# Nanobody mutations against an Acidobacteriota CpXC domain-containing protein

The target was a CpXC domain-containing protein from Acidobacteriota, or possibly one domain of it.

Target sequence: MALDERDFFISRNDTRSDRLTCPRCKRVNEYQMRWVVRTRKDRIPPGADERDRALFAKLRDYMIRVDDSVTCKTCGKKFDIPSQHSLVFLQT

Starting nanobody, numbered sequentially rather than by an antibody scheme: QVQLQESGGGLVQPGGSLRLSCAASGTSSVLYDLGWYRQAPGKERELVASILLFGSTKYAESVEGRFTISRDNVKNTLYLQMNSLKPEDTAMYYCRDEITDSWGQGTQVTVSS

Structure prediction before any mutation:
């Protein structure tokens, strides 16, 4: 591979609301979550070799949640965010 | 919050091999963009190897052909296989979750006669 996989994407930060249930007090609050959004470039960057081109062809747009814990807005307990939705592939 | 713990470091003779492990714990799983870094005394921390979401890998020029990064998505564990070790590889080795910017505490690798 002559290129880094991240060179195939335009990356930007995004903030999205999520509602989470505190495991201690059971209250649901809304939290602002940081995400990295990665959109595949329209064209492969210069300097690509055959392995780079093969990888580029199968890439998809996606976003990943950066935050993995929050502090409960009601009771102050710091708790982990479940990870099953921390990666989302985007439609194009 | 993800917690990362390195293991597998130690003292080894030149030409020897070590396998480093980095285990993720906590309810945060894994580990999408991952890296191994190292820091020798008096030097800046440097990237050694990375493995990214779609499985592509990259290596520092000084370790290419000798080190292999891999991961086990079932165990949520990152590995660094280090072969043909040289005294210049002596450093504290850290794993990093590139998404959350989380670091392990490090494991020492010492290569000497």
């Amino acid at each position: 591979m002559a290129l880094d996989e991240r060179d195939f994407f335009i990356s930007r930060n995004d903030t999205r609301s999520d509602r989470l249930t505190c495991p201690r007090c059971k209250r649901v609050n809304e939290y602002q979550m940081r995400w990295v959004v990665r959109t595949r470039k329209d064209r492969i960057p210069p300097g690509a070799d055959e392995r780079d081109r093969a990888l580029f062809a199968k890439l998809r747009d996606y976003m990943i949640r950066v935050d993995d814990s929050v502090t409960c807005k009601t009771c102050g307990k710091k708790f982990d965010i479940p990870s099953q939705h921390s990666l989302v592939f985007l439609q194009t | 919050q993800v917690q990362l713990q390195e293991s597998g470091g130690g003292l080894v003779q030149p030409g020897g091999s070590l396998r480093l492990s980095c285990a993720a714990s906590g309810t945060s799983s894994v580990l999408y963009d991952l890296g191994w870094y190292r820091q020798a005394p008096g030097k800046e921390r440097e990237l050694v190897a990375s493995i990214l979401l779609f499985g592509s890998t990259k290596y520092a020029e000084s370790v290419e052909g000798r080190f292999t990064i891999s991961r086990d998505n079932v165990k949520n564990t990152l590995y660094l296989q280090m072969n043909s070790l040289k005294p210049e590889d002596t450093a504290m080795y850290y794993c990093r979750d590139e998404i959350t910017d989380s670091w392990g505490q490090g494991t020492q690798v010492t290569v000497s006669s």

All structures and binding outcomes here were predicted by a model, and none was measured in an experiment.

## Thr27 to Met and Ser29 to Ala

In the binder's CDR1, Thr27 hydrogen-bonded to target Asp80, while Ser29 only grazed target Ser83. The variant came out level with the starting design in the prediction, so that design remained the reference. Met27 lay against target Pro82 and made a backbone hydrogen bond with target Ser83, and binder Ser28 gained one to the backbone of target Ile81. These probably offset the bonds lost.

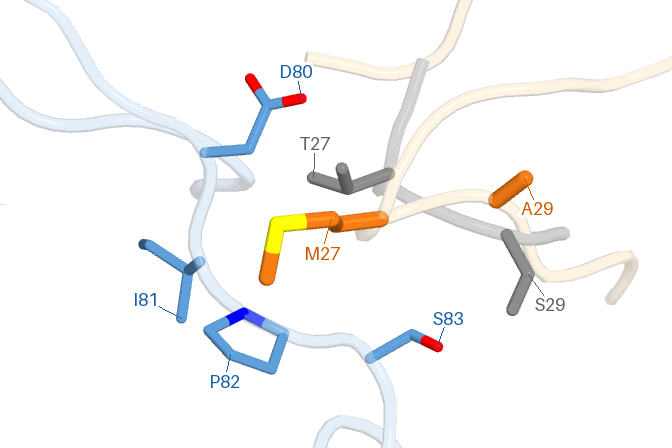
Thr27 to Met and Ser29 to Ala near target Asp80 through Ser83, with old side chains gray, new ones orange and target residues blue. Each close-up shows one of several predicted models, with close polar atoms joined by dashes; some don't hold up in repeat predictions, and the text doesn't count them.

## Ser28 to Gly and Leu53 to Met

Binder Ser28 rested on target Asp68. In CDR2, Leu53 lay against target Tyr62 and Leu87, its backbone hydrogen-bonded to target Glu5. Predicted binding was about the same, and neither mutation was kept. Gly28 had no lasting contact, while Met53 preserved leucine's contacts and added target Phe89, suggesting that this patch accepted another flexible hydrophobic side chain.

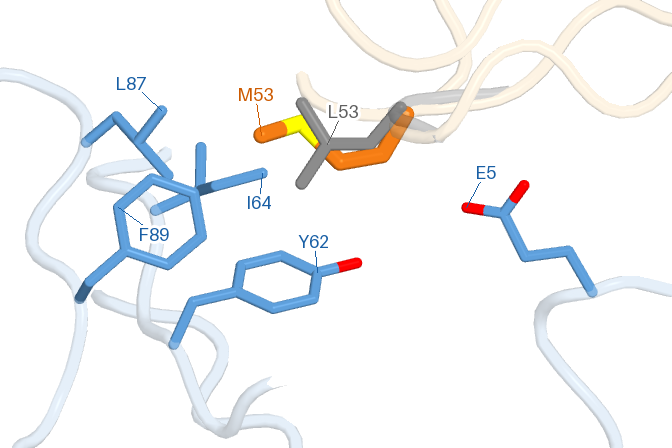
Leu53 to Met among target Glu5, Tyr62, Leu87 and Phe89.

## Asp33 to Tyr and Leu52 to Lys

Asp33 in CDR1 formed a salt bridge with target Arg38, and Leu52 in CDR2 leaned on target Glu5 and Arg6. The variant was predicted to bind worse and was dropped. The nanobody docked differently, with Tyr33 on target Ser83 and Lys52 reaching target Ile64, Arg65 and Asp68. Removing an acid and adding a base near the target's arginines may have disfavored the original arrangement.

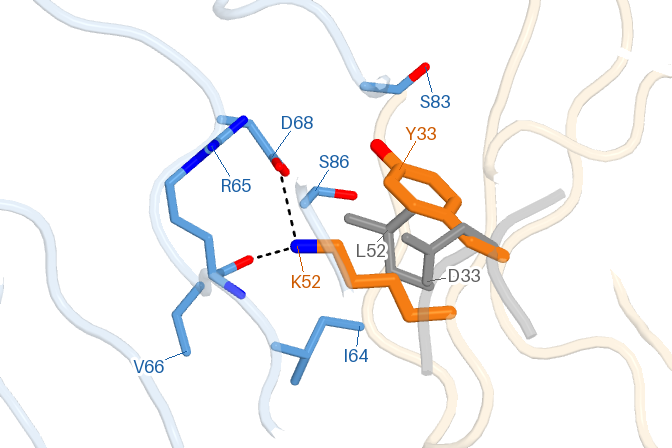
Leu52 to Lys and Asp33 to Tyr near target Ile64, Arg65, Asp68 and Ser83, with the old binder laid onto the new pose.

## Ser29 to Ala and Leu53 to Glu

Binder Ser29 scarcely met target Ser83, whereas Leu53 sat against target Tyr62 and Leu87. By the model, this variant was far less likely to bind, and the reference stood. No reliable binding arrangement emerged. Since Ala29 had been tolerated alongside Met27, the likelier cause was the charge of Glu53 in a hydrophobic patch.

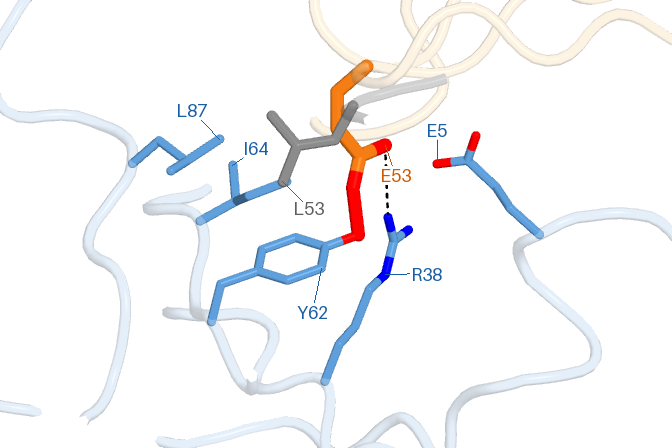
Leu53 to Glu near target Tyr62, Ile64 and Leu87.

## Asp33 to Glu and Lys58 to Asn

Binder Asp33 paired with target Arg38, and Lys58 in CDR2 lay against target Asp4. This variant came out ahead in the prediction and became the reference. Glu33 formed salt bridges with target Arg6 and Arg38 and hydrogen-bonded to target Tyr62, while Asn58 added a hydrogen bond to target Asp4. Glutamate's longer reach plausibly helped, though either mutation could have supplied the gain.

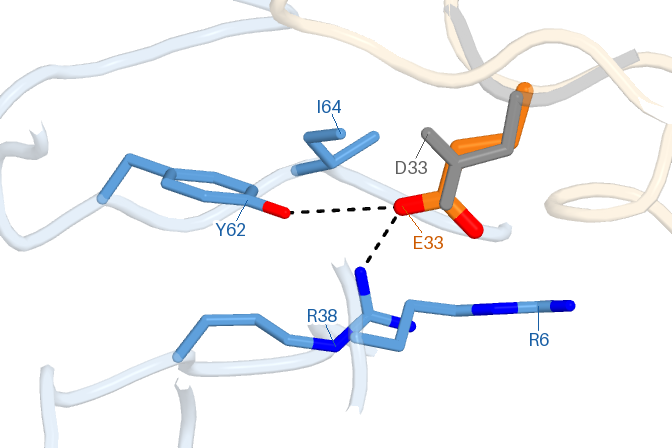
Asp33 to Glu with target Arg6, Arg38 and Tyr62.

## Tyr32 to Pro and Asn58 to Gly

Tyr32 in CDR1 covered target Ile64, Ser86 and Leu87, hydrogen-bonding to the serine, and binder Asn58 bonded to target Asp4. The variant was expected to be a weaker binder and was set aside. Pro32 retained only target Ile64, Gly58 merely brushed target Met1, and hydrogen bonds around CDR1 rearranged. The smaller side chains probably gave up more than that rearrangement recovered.

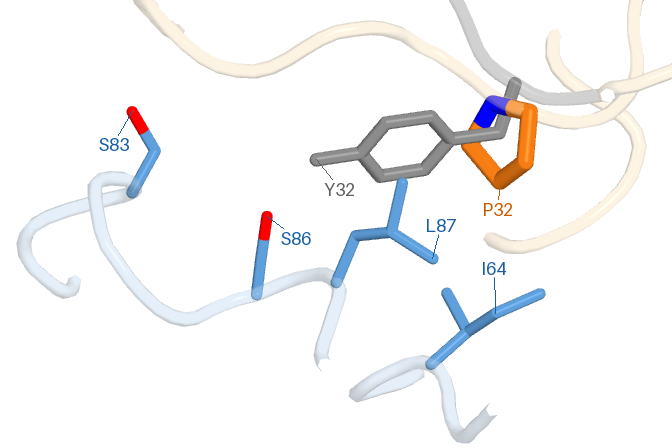
Tyr32 to Pro beside target Ile64, Ser86 and Leu87.

## Leu52 to Lys and Leu53 to Ile

Binder Leu52 contacted target Glu5 and Arg6, and Leu53 contacted target Tyr62 and Leu87. The variant fell far behind in the prediction and was discarded. The model could not place it with confidence. Lysine may have repelled target Arg6, or isoleucine's branch near the backbone may have disturbed the loop.

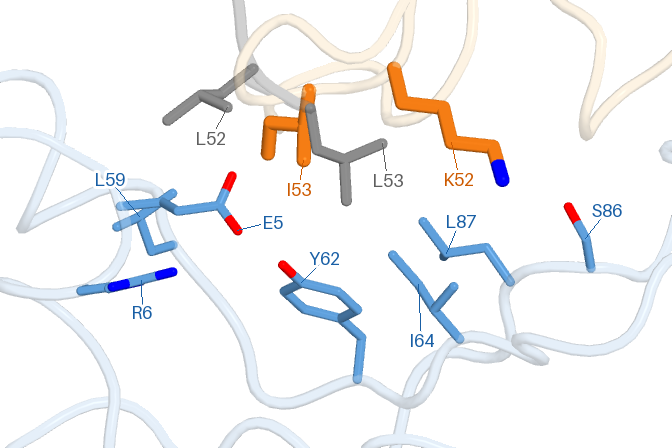
Leu52 to Lys and Leu53 to Ile near target Glu5, Arg6, Tyr62 and Leu87.

## Glu33 to Asp and Phe54 to Tyr

Binder Glu33 engaged target Arg6, Arg38 and Tyr62. Phe54 in CDR2 nestled among target Glu5, Phe9, Leu59, Tyr62 and Phe89. The variant was about as likely to bind, by the model, and the reference was unchanged. Asp33 kept only target Arg38. Tyr54 left target Phe9 and Phe89 but met target Leu55 and hydrogen-bonded to the backbone of target Arg60, possibly compensating for the shorter acid.

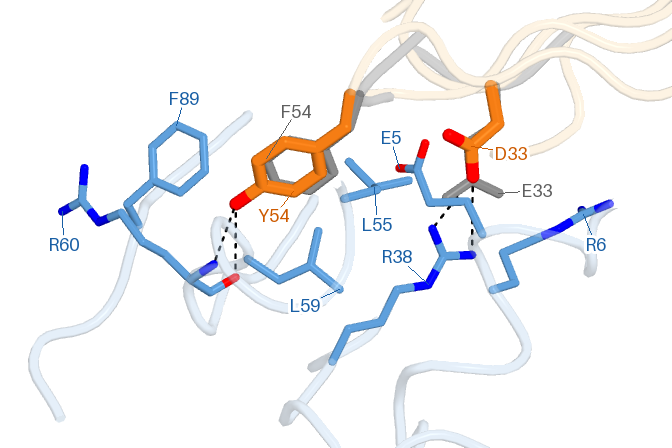
Phe54 to Tyr and Glu33 to Asp with target Arg6, Arg38, Leu55 and Arg60.

## Ser28 to Asp and Asn58 to Lys

Binder Ser28 hydrogen-bonded to the backbone of target Asp68, and Asn58 to target Asp4. Predicted binding was worse, so both mutations were dropped. Asp28 moved to target Pro82 and Ser83, binder Thr27 lost a hydrogen bond to target Asp80, and Lys58 formed a salt bridge with target Asp4. Repulsion from target Asp68 and Asp80 may have displaced CDR1.

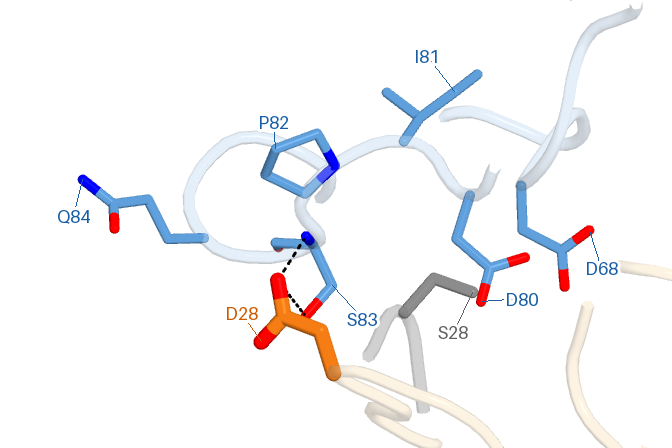
Ser28 to Asp near target Asp68, Asp80, Pro82 and Ser83.

## Leu52 to Ile and Glu98 to Asp

Binder Leu52 rested on target Glu5 and Arg6, and Glu98 in CDR3 hardly reached that arginine. The variant was expected to be a much weaker binder and was not kept. Ile52 retained leucine's partners and Asp98 gained a salt bridge with target Arg6, while CDR1 lost contacts with target Asp68 and Asp80. These changes did not readily explain so large a drop.

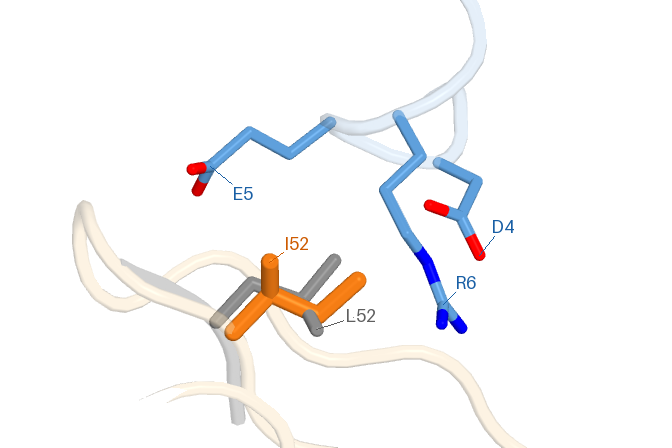
Leu52 to Ile beside target Asp4, Glu5 and Arg6.

## Ser56 to Gly and Asn58 to Trp

In CDR2, Ser56 touched target Met1 and hydrogen-bonded to target Glu5, while Asn58 bonded to target Asp4. The variant was predicted to bind better and became the reference, carrying Glu33 forward.

Gly56 kept the backbone bond to target Glu5, and Trp58 lay against target Asp4. Binder Ser50 gained a hydrogen bond to that aspartate, and binder Leu53 and Phe54 reached target Phe89 and Arg60, respectively. A closer fit of CDR2 seemingly outweighed losing the links from binder Gln1 to target Lys78 and from binder Glu33 to target Arg6.

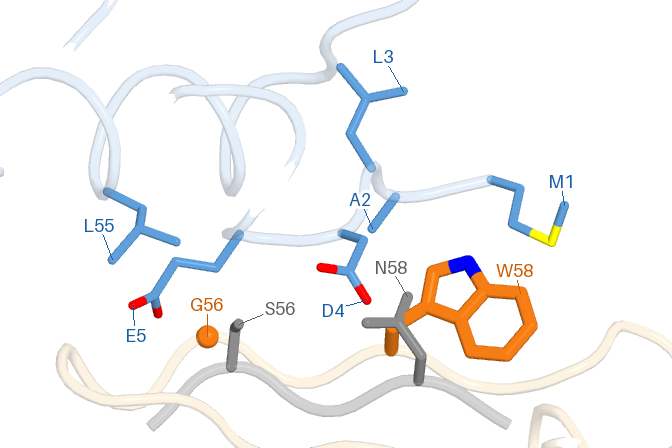
Ser56 to Gly and Asn58 to Trp along target Met1 through Glu5.

## Phe54 to Met and Trp58 to Gly

Binder Phe54 filled the pocket around target Phe9, Leu59, Tyr62 and Phe89, and Trp58 covered target Asp4. The variant came out far behind in the prediction, leaving the reference in place. Met54 touched only target Leu59 and Phe89, Gly58 had almost no contact, and binder Gln1, Val2 and Ser50 lost hydrogen bonds. Removing both aromatic side chains probably loosened the wider interface.

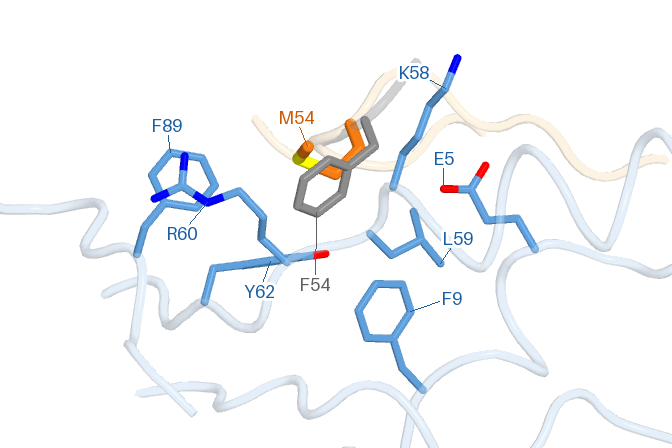
Phe54 to Met among target Phe9, Leu59, Tyr62 and Phe89.

## Phe54 to Val and Trp58 to Phe

Binder Phe54 occupied that same pocket, with Trp58 against target Asp4. The model made this variant much less likely to bind, and it was dropped. It had no dependable docked position. Valine was probably too short for the pocket, although the smaller ring at binder position 58 may have contributed.

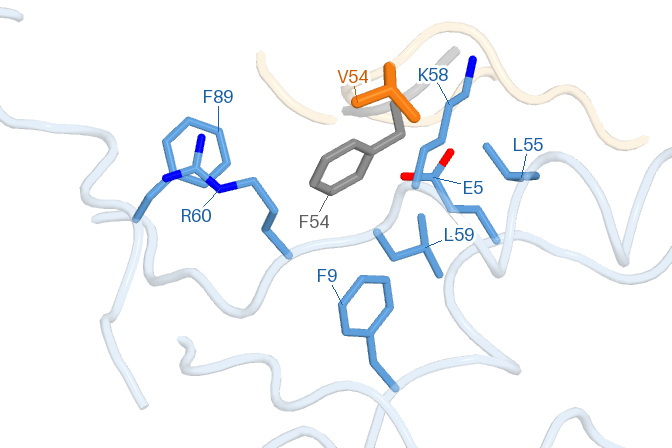
Phe54 to Val near target Phe9, Leu59 and Phe89, with the variant laid onto the reference pose.

## Glu33 to Tyr and Phe54 to Pro

Binder Glu33 held target Arg38 and Tyr62, and Phe54 both filled its pocket and hydrogen-bonded through its backbone to target Glu5. Binding was predicted to be far worse, and the reference stood. No convincing complex emerged. Tyrosine lacks the acid's charge, and proline has neither an aromatic ring nor a backbone NH, so either could have been responsible.

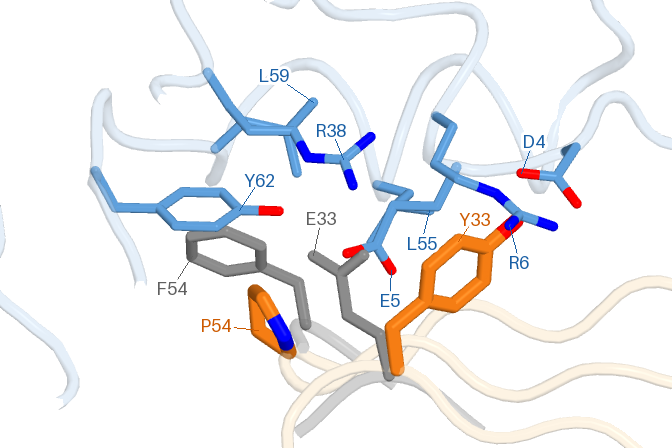
Phe54 to Pro and Glu33 to Tyr near target Glu5, Arg38 and Tyr62, with the variant laid onto the reference pose.

## Tyr32 to Thr and Phe54 to Asp

Binder Tyr32 lay on target Ile64 and Leu87, and Phe54 on target residues including Leu59 and Tyr62. This variant was expected to be a far weaker binder and was discarded. Its placement was uncertain. Both mutations removed hydrophobic surface, and Asp54 would presumably have buried a charge close to target Glu5.

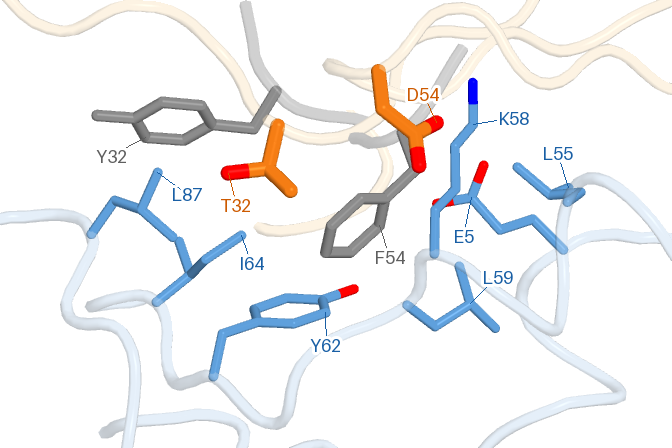
Phe54 to Asp and Tyr32 to Thr near target Glu5, Leu59, Ile64 and Leu87, with the variant laid onto the reference pose.

## Glu98 to Asp and Ile99 to Thr

In the reference's CDR3, Glu98 now formed a salt bridge with target Arg6, and Ile99 sat on target Ile64 and Val66. The variant was far less likely to bind, by the model, and was not kept. It found no well-defined position on the target. Polar threonine may have suited the hydrophobic patch poorly, but Asp98 had also appeared in an earlier large loss.

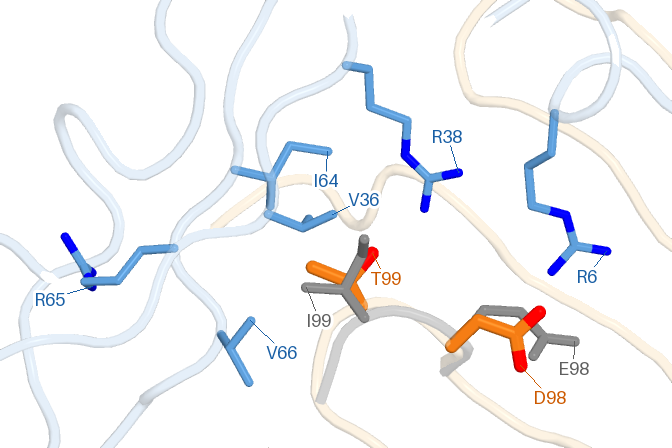
Ile99 to Thr and Glu98 to Asp near target Arg6, Ile64 and Val66, with the variant laid onto the reference pose.

## Leu52 to Gly and Gly55 to Asn

In CDR2, Leu52 leaned on target Glu5 and Arg6, while Gly55 only skimmed that glutamate. The variant came out ahead in the prediction and became the reference. Both new residues made only marginal contact with target Glu5. Binder Glu98 gained packing against target Arg6, and binder Tyr32 lost target Ser86. Removing leucine may have given the arginine room, but the contacts did not clearly explain the gain.

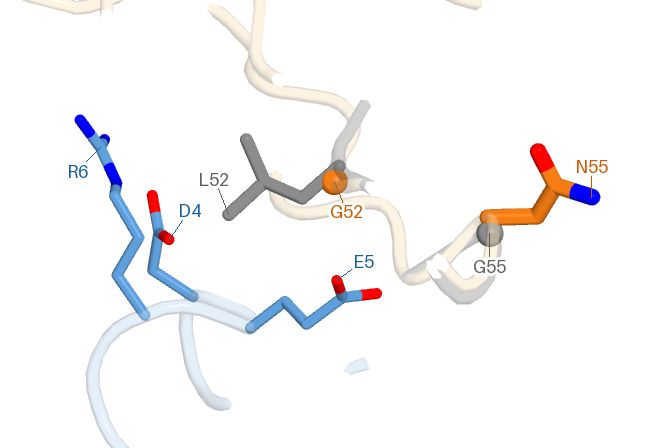
Leu52 to Gly and Gly55 to Asn beside target Asp4, Glu5 and Arg6.

## Asp33 to Glu, Leu52 to Gly, Gly55 to Asn, Ser56 to Gly and Lys58 to Trp

The last reference, carrying these mutations, was the best design overall. It was predicted to bind far better than the starting nanobody, with a confidently modelled interface.

Final sequence: QVQLQESGGGLVQPGGSLRLSCAASGTSSVLYELGWYRQAPGKERELVASIGLFNGTWYAESVEGRFTISRDNVKNTLYLQMNSLKPEDTAMYYCRDEITDSWGQGTQVTVSS

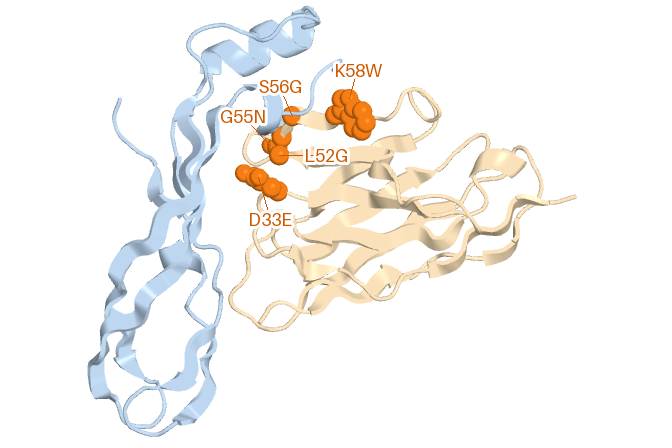
The final complex, with the target pale blue, the binder pale orange and side chains that differ from the start as orange spheres.

The predictions favored a hydrophobic core in CDR2: leucine or methionine at binder position 53 against target Tyr62, Leu87 and Phe89, and phenylalanine or tyrosine at 54 against target Leu59 and Tyr62. The backbone at binder positions 53, 54 and 56 held target Glu5, while Trp58 lay along target Ala2 to Asp4. Binder Gly52 with Asn55, and Gly56 with Trp58, were favored as pairs, with no mutation tested alone.

Around that core, the model favored an acid at binder position 33 for target Arg38 and glutamate at 98 for target Arg6. It also favored keeping binder Tyr32 and Ile99 over target Ile64 and its hydrophobic neighbors. Binder positions 27 to 29 appeared more forgiving of neutral substitutions.

The predictions argued against acids at binder positions 28, 53 and 54, any nonaromatic residue tried at 54, lysine at 52, tyrosine at 33, glycine at 58, aspartate at 98, and smaller residues at 32 or 99. Each warning rested on paired mutations, and the most consistent was to keep an aromatic ring at position 54.